# Minibinder Design Against a DUF4019 Domain-Containing Protein: Problems in Interface Chemistry

Target, a DUF4019 domain-containing protein from Gammaproteobacteria: MYRLTIFLMLLSANTYANDAGVTSVYLEFESAYLSNDVEKFEPWLHNEYTLVQSLNVPDIGKDSRSVTKEQLLGAMKMMGKPSSMPQSSGDSVEILNQTDETFCAASTTLNRTTVSGLNYEEKEVRKVCFSRDDKKYLATTHEIDVFYKKL

Starting minibinder, the first incumbent: MSEEEKKKKRVRISFFSKDLPPFISPYYVLDIEGMSEEEIEKKATDLVKKVKKRMKEKGIKLMPFAKVSFNNEEIAKIVDKVLKED

Structure prediction before any mutation:
């Protein structure tokens, strides 16, 4: 009885703690990113926002590219919204380097996929850093690293 | 994959283009639950043709292959075939 009550209070404290608040910020950001909706996504972006994506392909190597805020928003406008709303992942979000004014969040997804007749294991490692501006968090750096392993 | 996942099937298809800023890859979902092979082929073909038309209207040339969720090799063949047409 007393032990169970303490356990429930500790769970509530962890859920209520700083990680719960900033985890929600990250998940909302990811949902906006996946939506390809400029009106939803642009308000999240710090003026210095950049996206860096790396592709790691067996026997070819690593290719990295930087995308500016303007380039990303332009691409979202050109591509339009996906055929169905993307679903944000709530599991495996790690909060990093948290201060009163900043934090980073990281998440990893493992998938299997087919490209040009070949099957791959795809590992996508995502990291987003935010800076607080008044009562809002704005994304400053966004990293997406994709690793392919031939099956 | 559970037996229920095998019966209820949503296929994710992502397209590529050199005309887009790097790493922007829109995806589409094809729901094939309960469909015959003929119905799947028609639906996949229609989807790819619709995407090709939309991208052509925007001046975007698609690569002749796509990324398709695992264990959908026949759909991947259909998608790549339609992408390679004209």
């Amino acid at each position: 009885m007393y032990r169970l009550t303490i356990f429930l209070m500790l769970l509530s404290a962890n859920t209520y703690a700083n990680d719960a608040g900033v985890t929600s910020v990250y998940l909302e950001f990811e949902s906006a990113y996946l939506s390809n909706d400029v009106e939803k996504f642009e308000p999240w972006l710090h003026n210095e926002y950049t996206l860096v994506q790396s592709l790691n392909v067996p026997d070819i190597g690593k290719d990295s590219r930087s995308v500016t805020k303007e380039q990303l928003l332009g691409a979202m406008k050109m591509m339009g919204k996906p055929s169905s709303m993307p679903q944000s992942s709530g599991d495996s979000v790690e909060i990093l380097n948290q201060t009163d004014e900043t934090f980073c969040a990281a998440s990893t997804t493992l998938n299997r996929t087919t490209v040009s007749g070949l099957n791959y294991e795809e590992k996508e490692v995502r990291k987003v850093c935010f800076s607080r501006d008044d009562k809002k968090y704005l994304a400053t750096t966004h990293e997406i690293d994709v690793f392919y392993k031939k099956l | 994959m559970s037996e229920e996942e095998k019966k209820k099937k949503r296929v994710r298809i992502s397209f590529f283009s050199k005309d887009l800023p790097p790493f922007i890859s829109p995806y589409y979902v094809l729901d094939i639950e309960g469909m015959s092979e003929e119905e799947i082929e028609k639906k996949a073909t229609d989807l790819v043709k619709k995407v090709k038309k939309r991208m052509k209207e925007k001046g975007i040339k698609l690569m002749p292959f796509a990324k398709v969720s695992f264990n959908n090799e026949e759909i991947a063949k259909i998608v790549d075939k339609v992408l390679k047409e004209d």

Every structure and every binding outcome below is computed; no laboratory affinity measurement supports any of them.

## 1. F23Y with F65N

**Problem.** Which direction does predicted binding move with F23Y and F65N together?

**Solution.** Sharply downward, by prediction, so the incumbent stays. Both binder residues sit in loops. Phe23 packs on the target's Gln53, Leu55 and Arg65, while Phe65 packs on Val115 and Ser116. The variant's modelled placement is too uncertain to show what replaces these contacts. A plausible reason is that Asn65 gives up a large aromatic surface for a small polar one, but the two mutations are not separated.

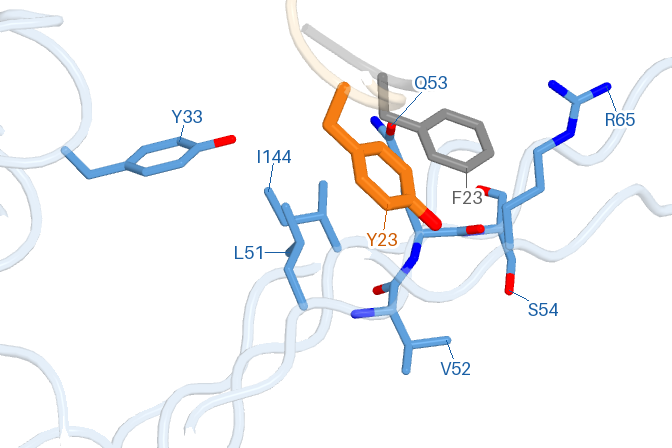
F23Y laid onto the earlier design's pose, with the old side chain gray, the new one orange and target residues including Gln53 and Arg65 blue. In every panel, a dashed line is a polar contact in that particular model; the text counts only contacts that most of the models share.

## 2. P26F with Y28L

**Problem.** Could P26F and Y28L give the binder a tighter hold on the target?

**Solution.** No, a much looser hold is predicted, and the incumbent is unchanged. In the incumbent, loop residue Pro26 packs on the target's Met79, and Tyr28, in strand 2, only grazes Ser83. No reliable new contacts can be read from the model. Leu28 may suit its place poorly because it offers no polar group to Ser83; how much Phe26 contributes is unknown.

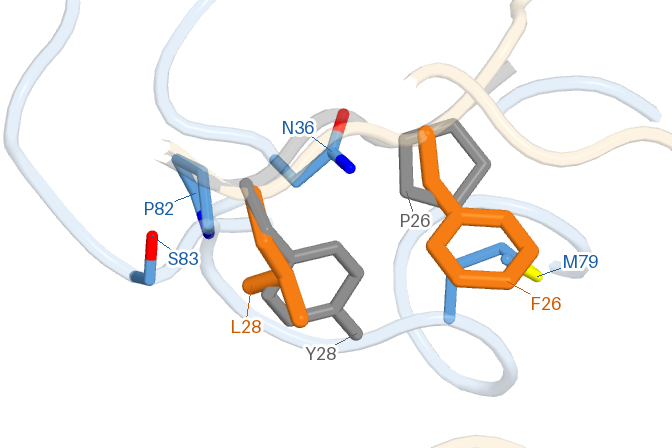
P26F and Y28L laid onto the earlier design's pose, near the target's Met79, Pro82 and Ser83.

## 3. P22R with F23Q and S69E

**Problem.** Tell me whether P22R, F23Q and S69E leave the binder binding the target better or worse than the incumbent.

**Solution.** Worse, by prediction; none of the three is kept. Pro22 and Phe23 are neighbors in a binder loop, and both pack on the target's Arg65; Phe23 also reaches Gln53 and Leu55. Ser69, in strand 3, lies lightly against Arg112 and Thr113. The variant's pose is not dependable. One likely problem is Arg22, which would bring a positive charge toward the positive Arg65, though the loss is shared among three mutations.

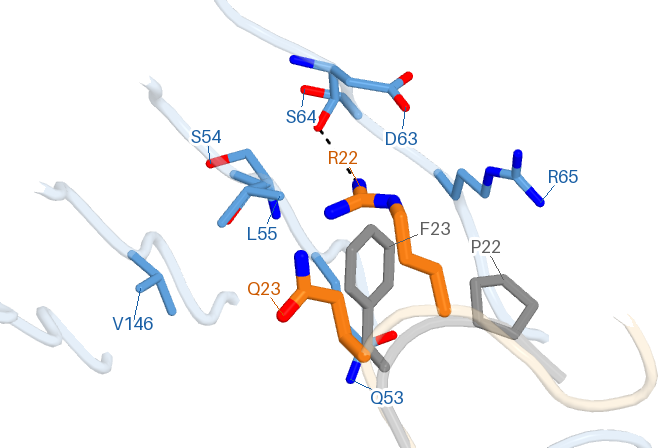
P22R and F23Q beside target residues including Gln53, Leu55 and Arg65.

## 4. I60M with K67F

**Problem.** What is the predicted binding verdict on I60M with K67F?

**Solution.** Strongly unfavorable: much weaker binding is predicted, and the incumbent holds. Loop residue Ile60 packs on the target's Met78. Lys67, in strand 3, packs on Thr113 and Val115 and forms a salt bridge with Glu122. The new pose is unclear, but Phe67 has no charge with which to pair with Glu122, which probably hurts. The effect of Met60 cannot be isolated.

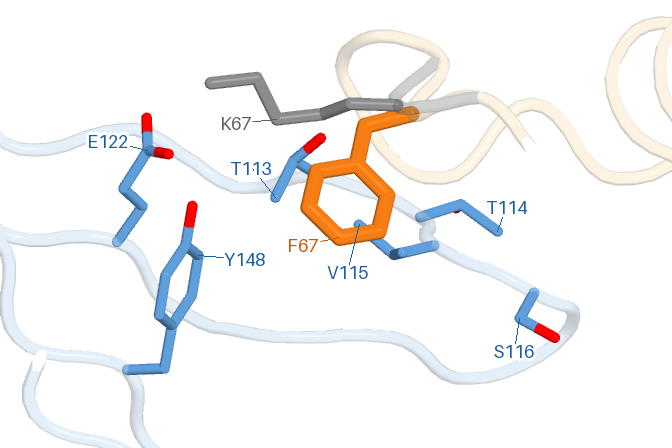
K67F laid onto the earlier design's pose, near the target's Thr113, Val115 and Glu122.

## 5. K7R with Y28E

**Problem.** Might the K7R and Y28E variant be expected to bind the target more poorly?

**Solution.** No; it is predicted to bind far better, and becomes the incumbent with Arg7 and Glu28. Lys7, in helix 1, has no steady target contact, whereas Arg7 packs on Gln87. Tyr28 merely grazes Ser83, whereas Glu28 hydrogen-bonds to that residue's side chain and backbone and packs on Pro82. Neighboring Tyr27 also gains a hydrogen bond to the backbone of Leu34. The new polar contacts at position 28 probably help, although Arg7 arrives at the same time.

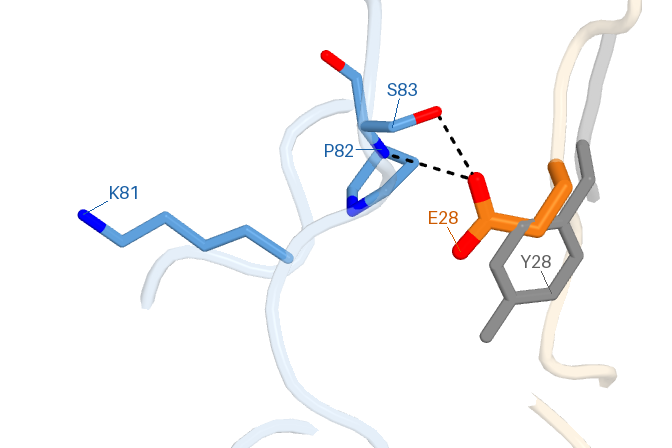
Y28E beside the target's Lys81, Pro82 and Ser83.

## 6. I24P with F65Y

**Problem.** Which direction does predicted binding move with I24P and F65Y?

**Solution.** Upward, by prediction, so Pro24 and Tyr65 join the incumbent. Both positions are in loops. Ile24 packs on the target's Ala75 and Met79; Pro24 keeps Met79 and exchanges Ala75 for Leu72. Tyr65 packs on Val115 and Ser116 just as Phe65 does, so the aromatic contact survives. These modest changes do not explain the gain, nor show which mutation supplies it.

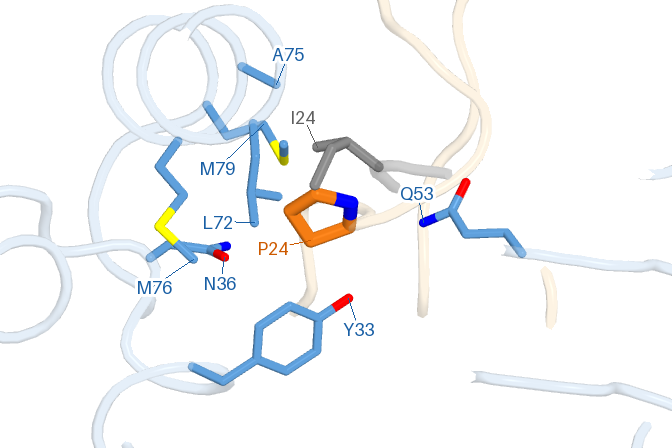
I24P beside target residues including Leu72, Ala75 and Met79.

## 7. G34D with F70Y

**Problem.** Could G34D and F70Y give the binder a tighter hold on the target?

**Solution.** No, the predicted hold stays similar, and neither mutation is carried forward. Loop position 34 has no steady target contact as Gly or as Asp. At loop position 70, Phe and Tyr both keep a backbone-to-backbone hydrogen bond with the target's Arg112. That bond does not depend on the side chain, which probably explains why so little changes.

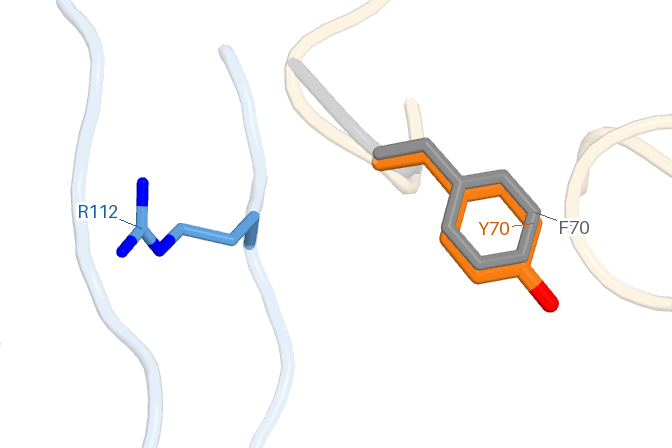
F70Y beside the target's Arg112.

## 8. Y27M with N71G

**Problem.** Tell me whether Y27M and N71G leave the binder binding the target better or worse than the incumbent.

**Solution.** Worse, by prediction; Tyr27 and Asn71 remain. In strand 2, Tyr27 hydrogen-bonds to the backbone of the target's Leu34 and packs on Leu34, Pro82 and Pro86. Met27 keeps only Pro86. In its loop, Asn71 bonds with the backbones of Arg112 and Thr113 and packs on Arg112 and Asn119; Gly71 has no steady contact. Both replacements lack the polar side-chain group they would need, a likely shared cause.

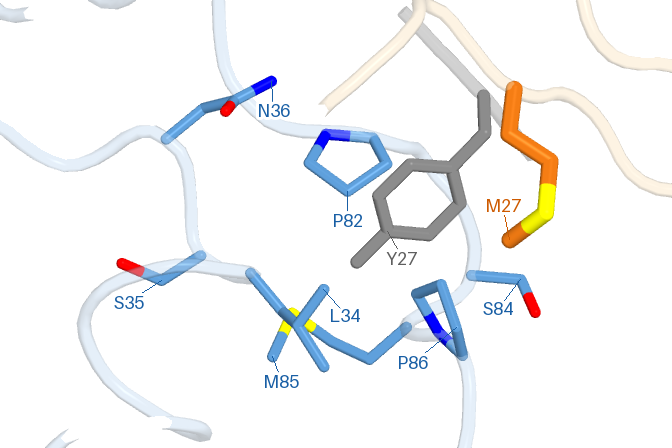
Y27M beside target residues including Leu34, Pro82 and Pro86.

## 9. P24V with N71Q

**Problem.** What is the predicted binding verdict on P24V with N71Q?

**Solution.** Unfavorable: weaker binding is predicted, and the incumbent stands. Val24 still packs on the target's Met79 but trades Leu72 for Ala75. Gln71 keeps the backbone pairing with Arg112 and the packing on Asn119, yet loses its packing on Arg112 and the side-chain hydrogen bond to Thr113's backbone. Gln is longer than Asn, which may spoil the fit. New hydrogen bonds from binder residues Arg54, Lys58 and Lys67 do not rescue the prediction.

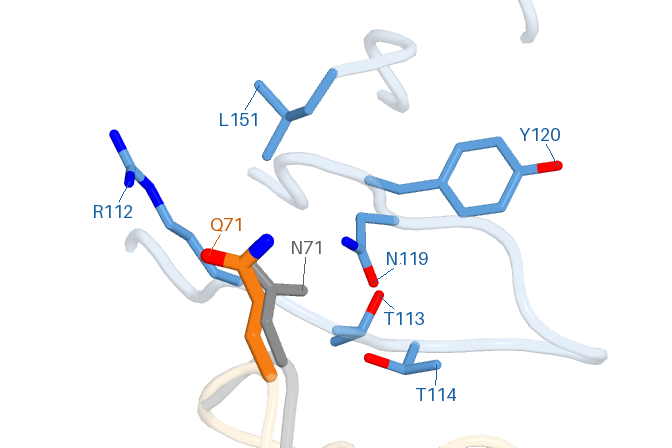
N71Q beside target residues including Arg112, Thr113 and Asn119.

## 10. S14T with S25G and F70Y

**Problem.** Might the S14T, S25G and F70Y variant be expected to bind the target more poorly?

**Solution.** No; better binding is predicted, and Thr14, Gly25 and Tyr70 enter the incumbent. Position 14, in strand 1, has no steady target contact before or after. In its loop, Ser25 only grazes Asn36 and Met79, whereas Gly25 forms a backbone hydrogen bond to Asn36. Phe23's backbone also gains one to Tyr33. Tyr70 keeps the pairing with Arg112. The new loop bonds may matter most, but the mutations are not tested singly.

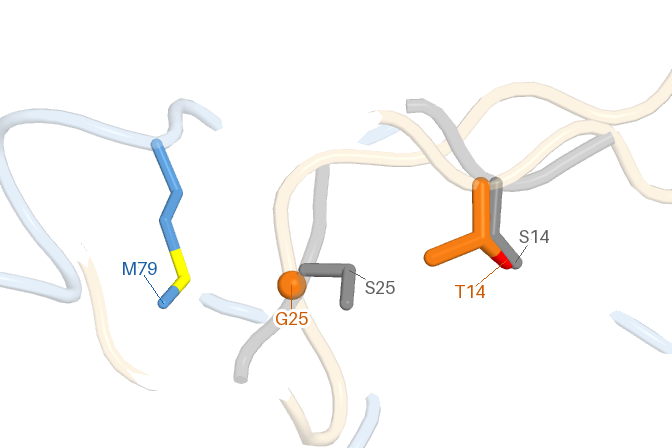
S14T and S25G, with the target's Met79 drawn.

## 11. P26F with S69Q

**Problem.** Which direction does predicted binding move with P26F and S69Q?

**Solution.** Downward, by prediction, leaving the incumbent in place. Phe26 still packs on the target's Met79, as Pro26 does, and Gln69 makes only light contacts around Arg112 and Thr113. The losses appear nearby: Phe23's backbone hydrogen bonds to Tyr33 and Gln53 vanish, and Leu20 moves off Ala75. Bulky Phe26 may disturb the loop, but Gln69 is not excluded as a cause.

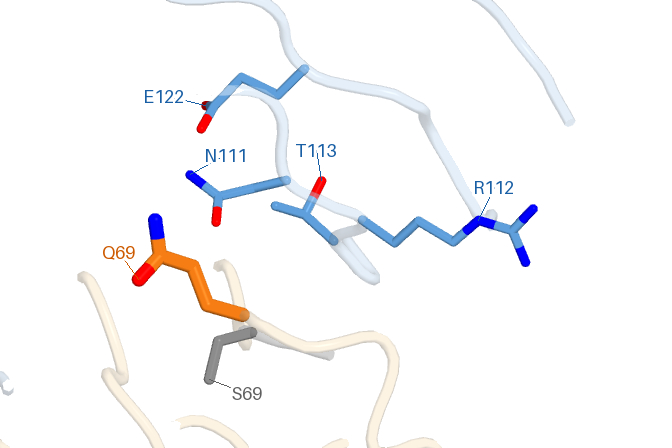
S69Q beside the target's Asn111, Arg112, Thr113 and Glu122.

## 12. F23M with M55D

**Problem.** Could F23M and M55D give the binder a tighter hold on the target?

**Solution.** No, a much looser hold is predicted; both mutations are dropped. Phe23 packs on the target's Gln53, Ile144 and Val146, with backbone hydrogen bonds to Tyr33 and Gln53. Met23 packs on Val67 and Leu72 instead. In helix 2, Met55 packs on Met79, while Asp55 has no steady contact. A charged Asp is a poor match for a greasy Met, a likely part of the loss.

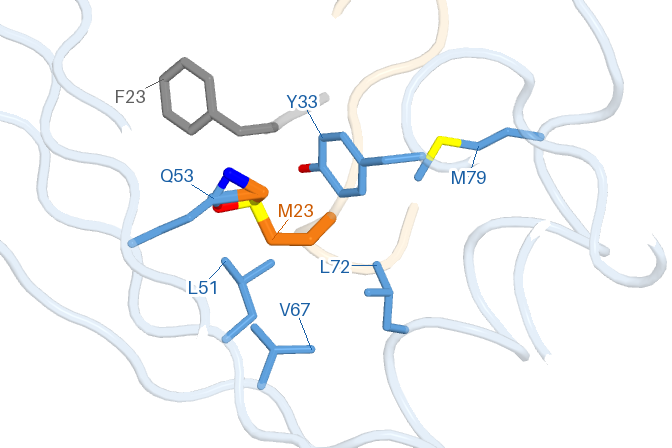
F23M, with the old binder laid onto the new pose, near target residues including Gln53, Val67 and Leu72.

## 13. E28Q with A66G

**Problem.** Tell me whether E28Q and A66G leave the binder binding the target better or worse than the incumbent.

**Solution.** Neither; predicted binding is about equal, and the incumbent is retained. Gln28 keeps the packing on the target's Pro82 and the hydrogen bonds to Ser83, and adds one to Lys81's backbone. Loop position 66 lies lightly against Thr114, Val115 and Ser116 as either Ala or Gly. Hydrogen-bonding ability, more than negative charge, therefore seems to be what position 28 needs.

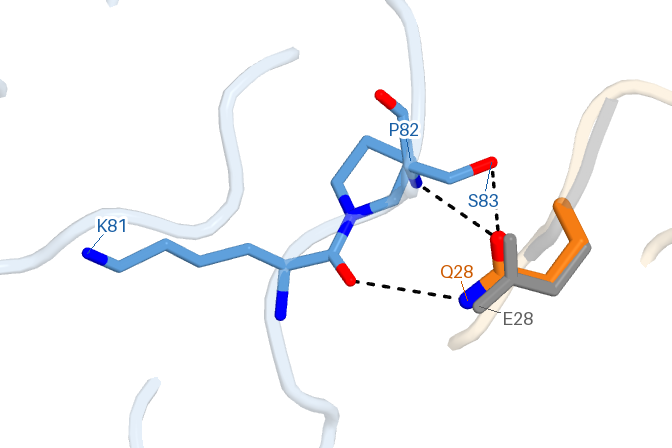
E28Q beside the target's Lys81, Pro82 and Ser83.

## 14. R10K with Y27N

**Problem.** What is the predicted binding verdict on R10K with Y27N?

**Solution.** Strongly unfavorable: much weaker binding is predicted, and Arg10 and Tyr27 stay. In strand 1, Arg10 hydrogen-bonds to the backbone of the target's Met85; Lys10 only grazes Gln87. Asn27 loses the bond to Leu34's backbone and barely meets Pro82 and Pro86. Asn is polar but lacks the broad aromatic ring that covers those prolines, a probable reason for some of the damage.

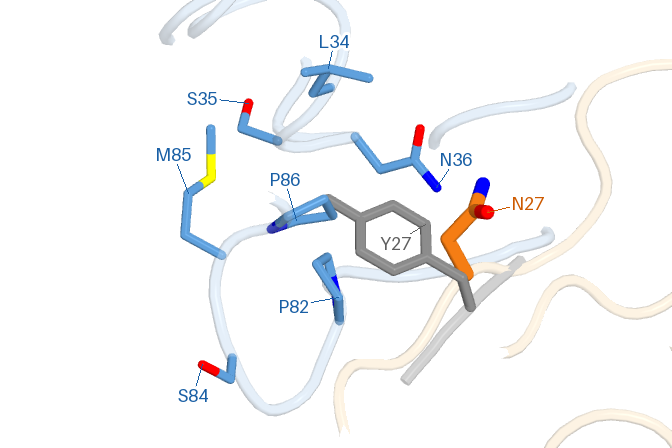
Y27N beside target residues including Leu34, Pro82 and Pro86.

## 15. F23V with Y27W and Y70H

**Problem.** Might the F23V, Y27W and Y70H variant be expected to bind the target more poorly?

**Solution.** Yes, poorer binding is predicted, and the incumbent is kept. Trp27 preserves the hydrogen bond to the target's Leu34 and the packing on Pro82 and Pro86, adding Met85. His70 keeps the backbone pairing with Arg112. Val23, however, loses Ile144, Val146 and both backbone hydrogen bonds, packing on Leu51 and Gln53. Its smaller side chain is the likeliest weak point, though not a proven one.

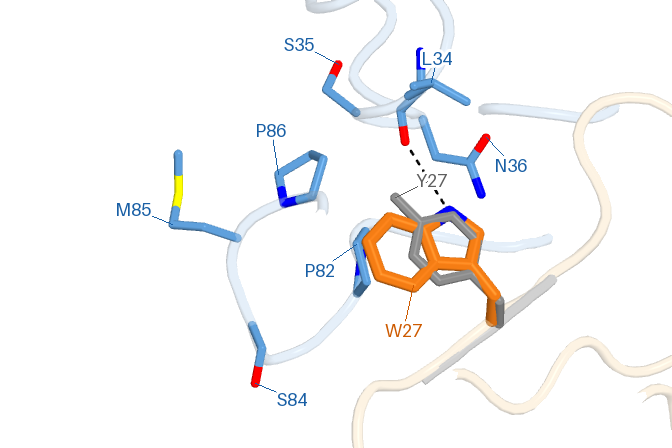
Y27W beside target residues including Leu34, Pro82, Met85 and Pro86.

## 16. F23Y with G25I

**Problem.** Which direction does predicted binding move with F23Y and G25I?

**Solution.** Sharply downward, by prediction, so neither mutation is adopted. Tyr23 merely grazes the target's Gln53 and Arg65, losing Phe23's packing and backbone hydrogen bonds. Ile25 loses Gly25's backbone bond to Asn36, and Leu20 loses its packing on Ala75 and Met79. Ile25's added bulk may push the loop away, but Tyr23 could equally be responsible.

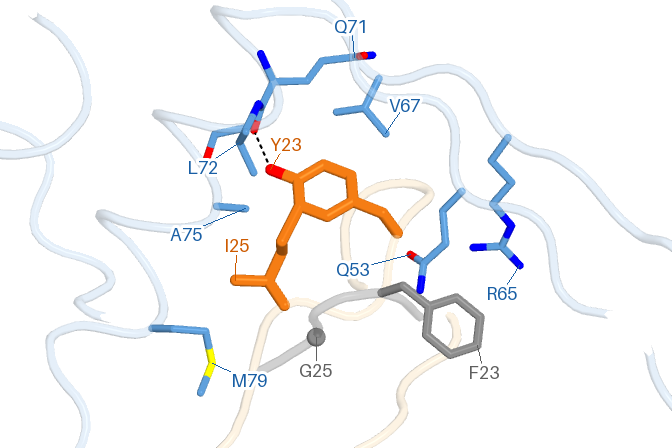
F23Y and G25I, with the old binder laid onto the new pose, near target residues including Gln53, Arg65 and Met79.

## The final design

The best design overall is the incumbent set in Problem 10. It carries K7R, S14T, I24P, S25G, Y28E, F65Y and F70Y, and is predicted to bind far better than the start.

Final minibinder: MSEEEKRKKRVRITFFSKDLPPFPGPYEVLDIEGMSEEEIEKKATDLVKKVKKRMKEKGIKLMPYAKVSYNNEEIAKIVDKVLKED

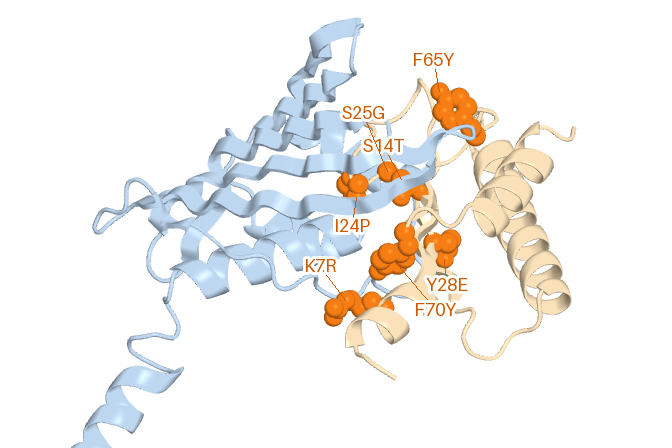
The whole final complex, with the target pale blue, the binder pale orange and the side chains that differ from the start shown as orange spheres.

## What this target wants from a binder

The predictions favor a snug, mostly nonpolar loop at binder positions 20 to 26, set against the target's Ala75, Met79 and Gln53. Phe23 is its center: Tyr, Gln, Met and Val all appear only in losing variants, always with other mutations. Pro24 and Gly25 belong to winning combinations, and Pro26 is best left alone, since Phe there accompanies two losses.

Beside the target's Pro82 and Pro86, position 27 favors an aromatic residue that can also hydrogen-bond to Leu34. Tyr does this; Trp keeps the contacts, but its own effect is unresolved. Position 28 favors a hydrogen-bonding side chain, Glu or Gln, to meet Ser83. Arg10 appears worth keeping for Met85's backbone.

At the other edge, the predictions favor Lys67 opposite Glu122, an aromatic residue at position 65 against Val115, and Asn71 near Arg112 and Thr113. Position 70 tolerates Phe or Tyr, as its backbone makes the bond.

What to avoid, with doubt wherever mutations came together, is charge against Met79, positive charge near Arg65, loss of the positive charge facing Glu122, and bulk in the tight loop.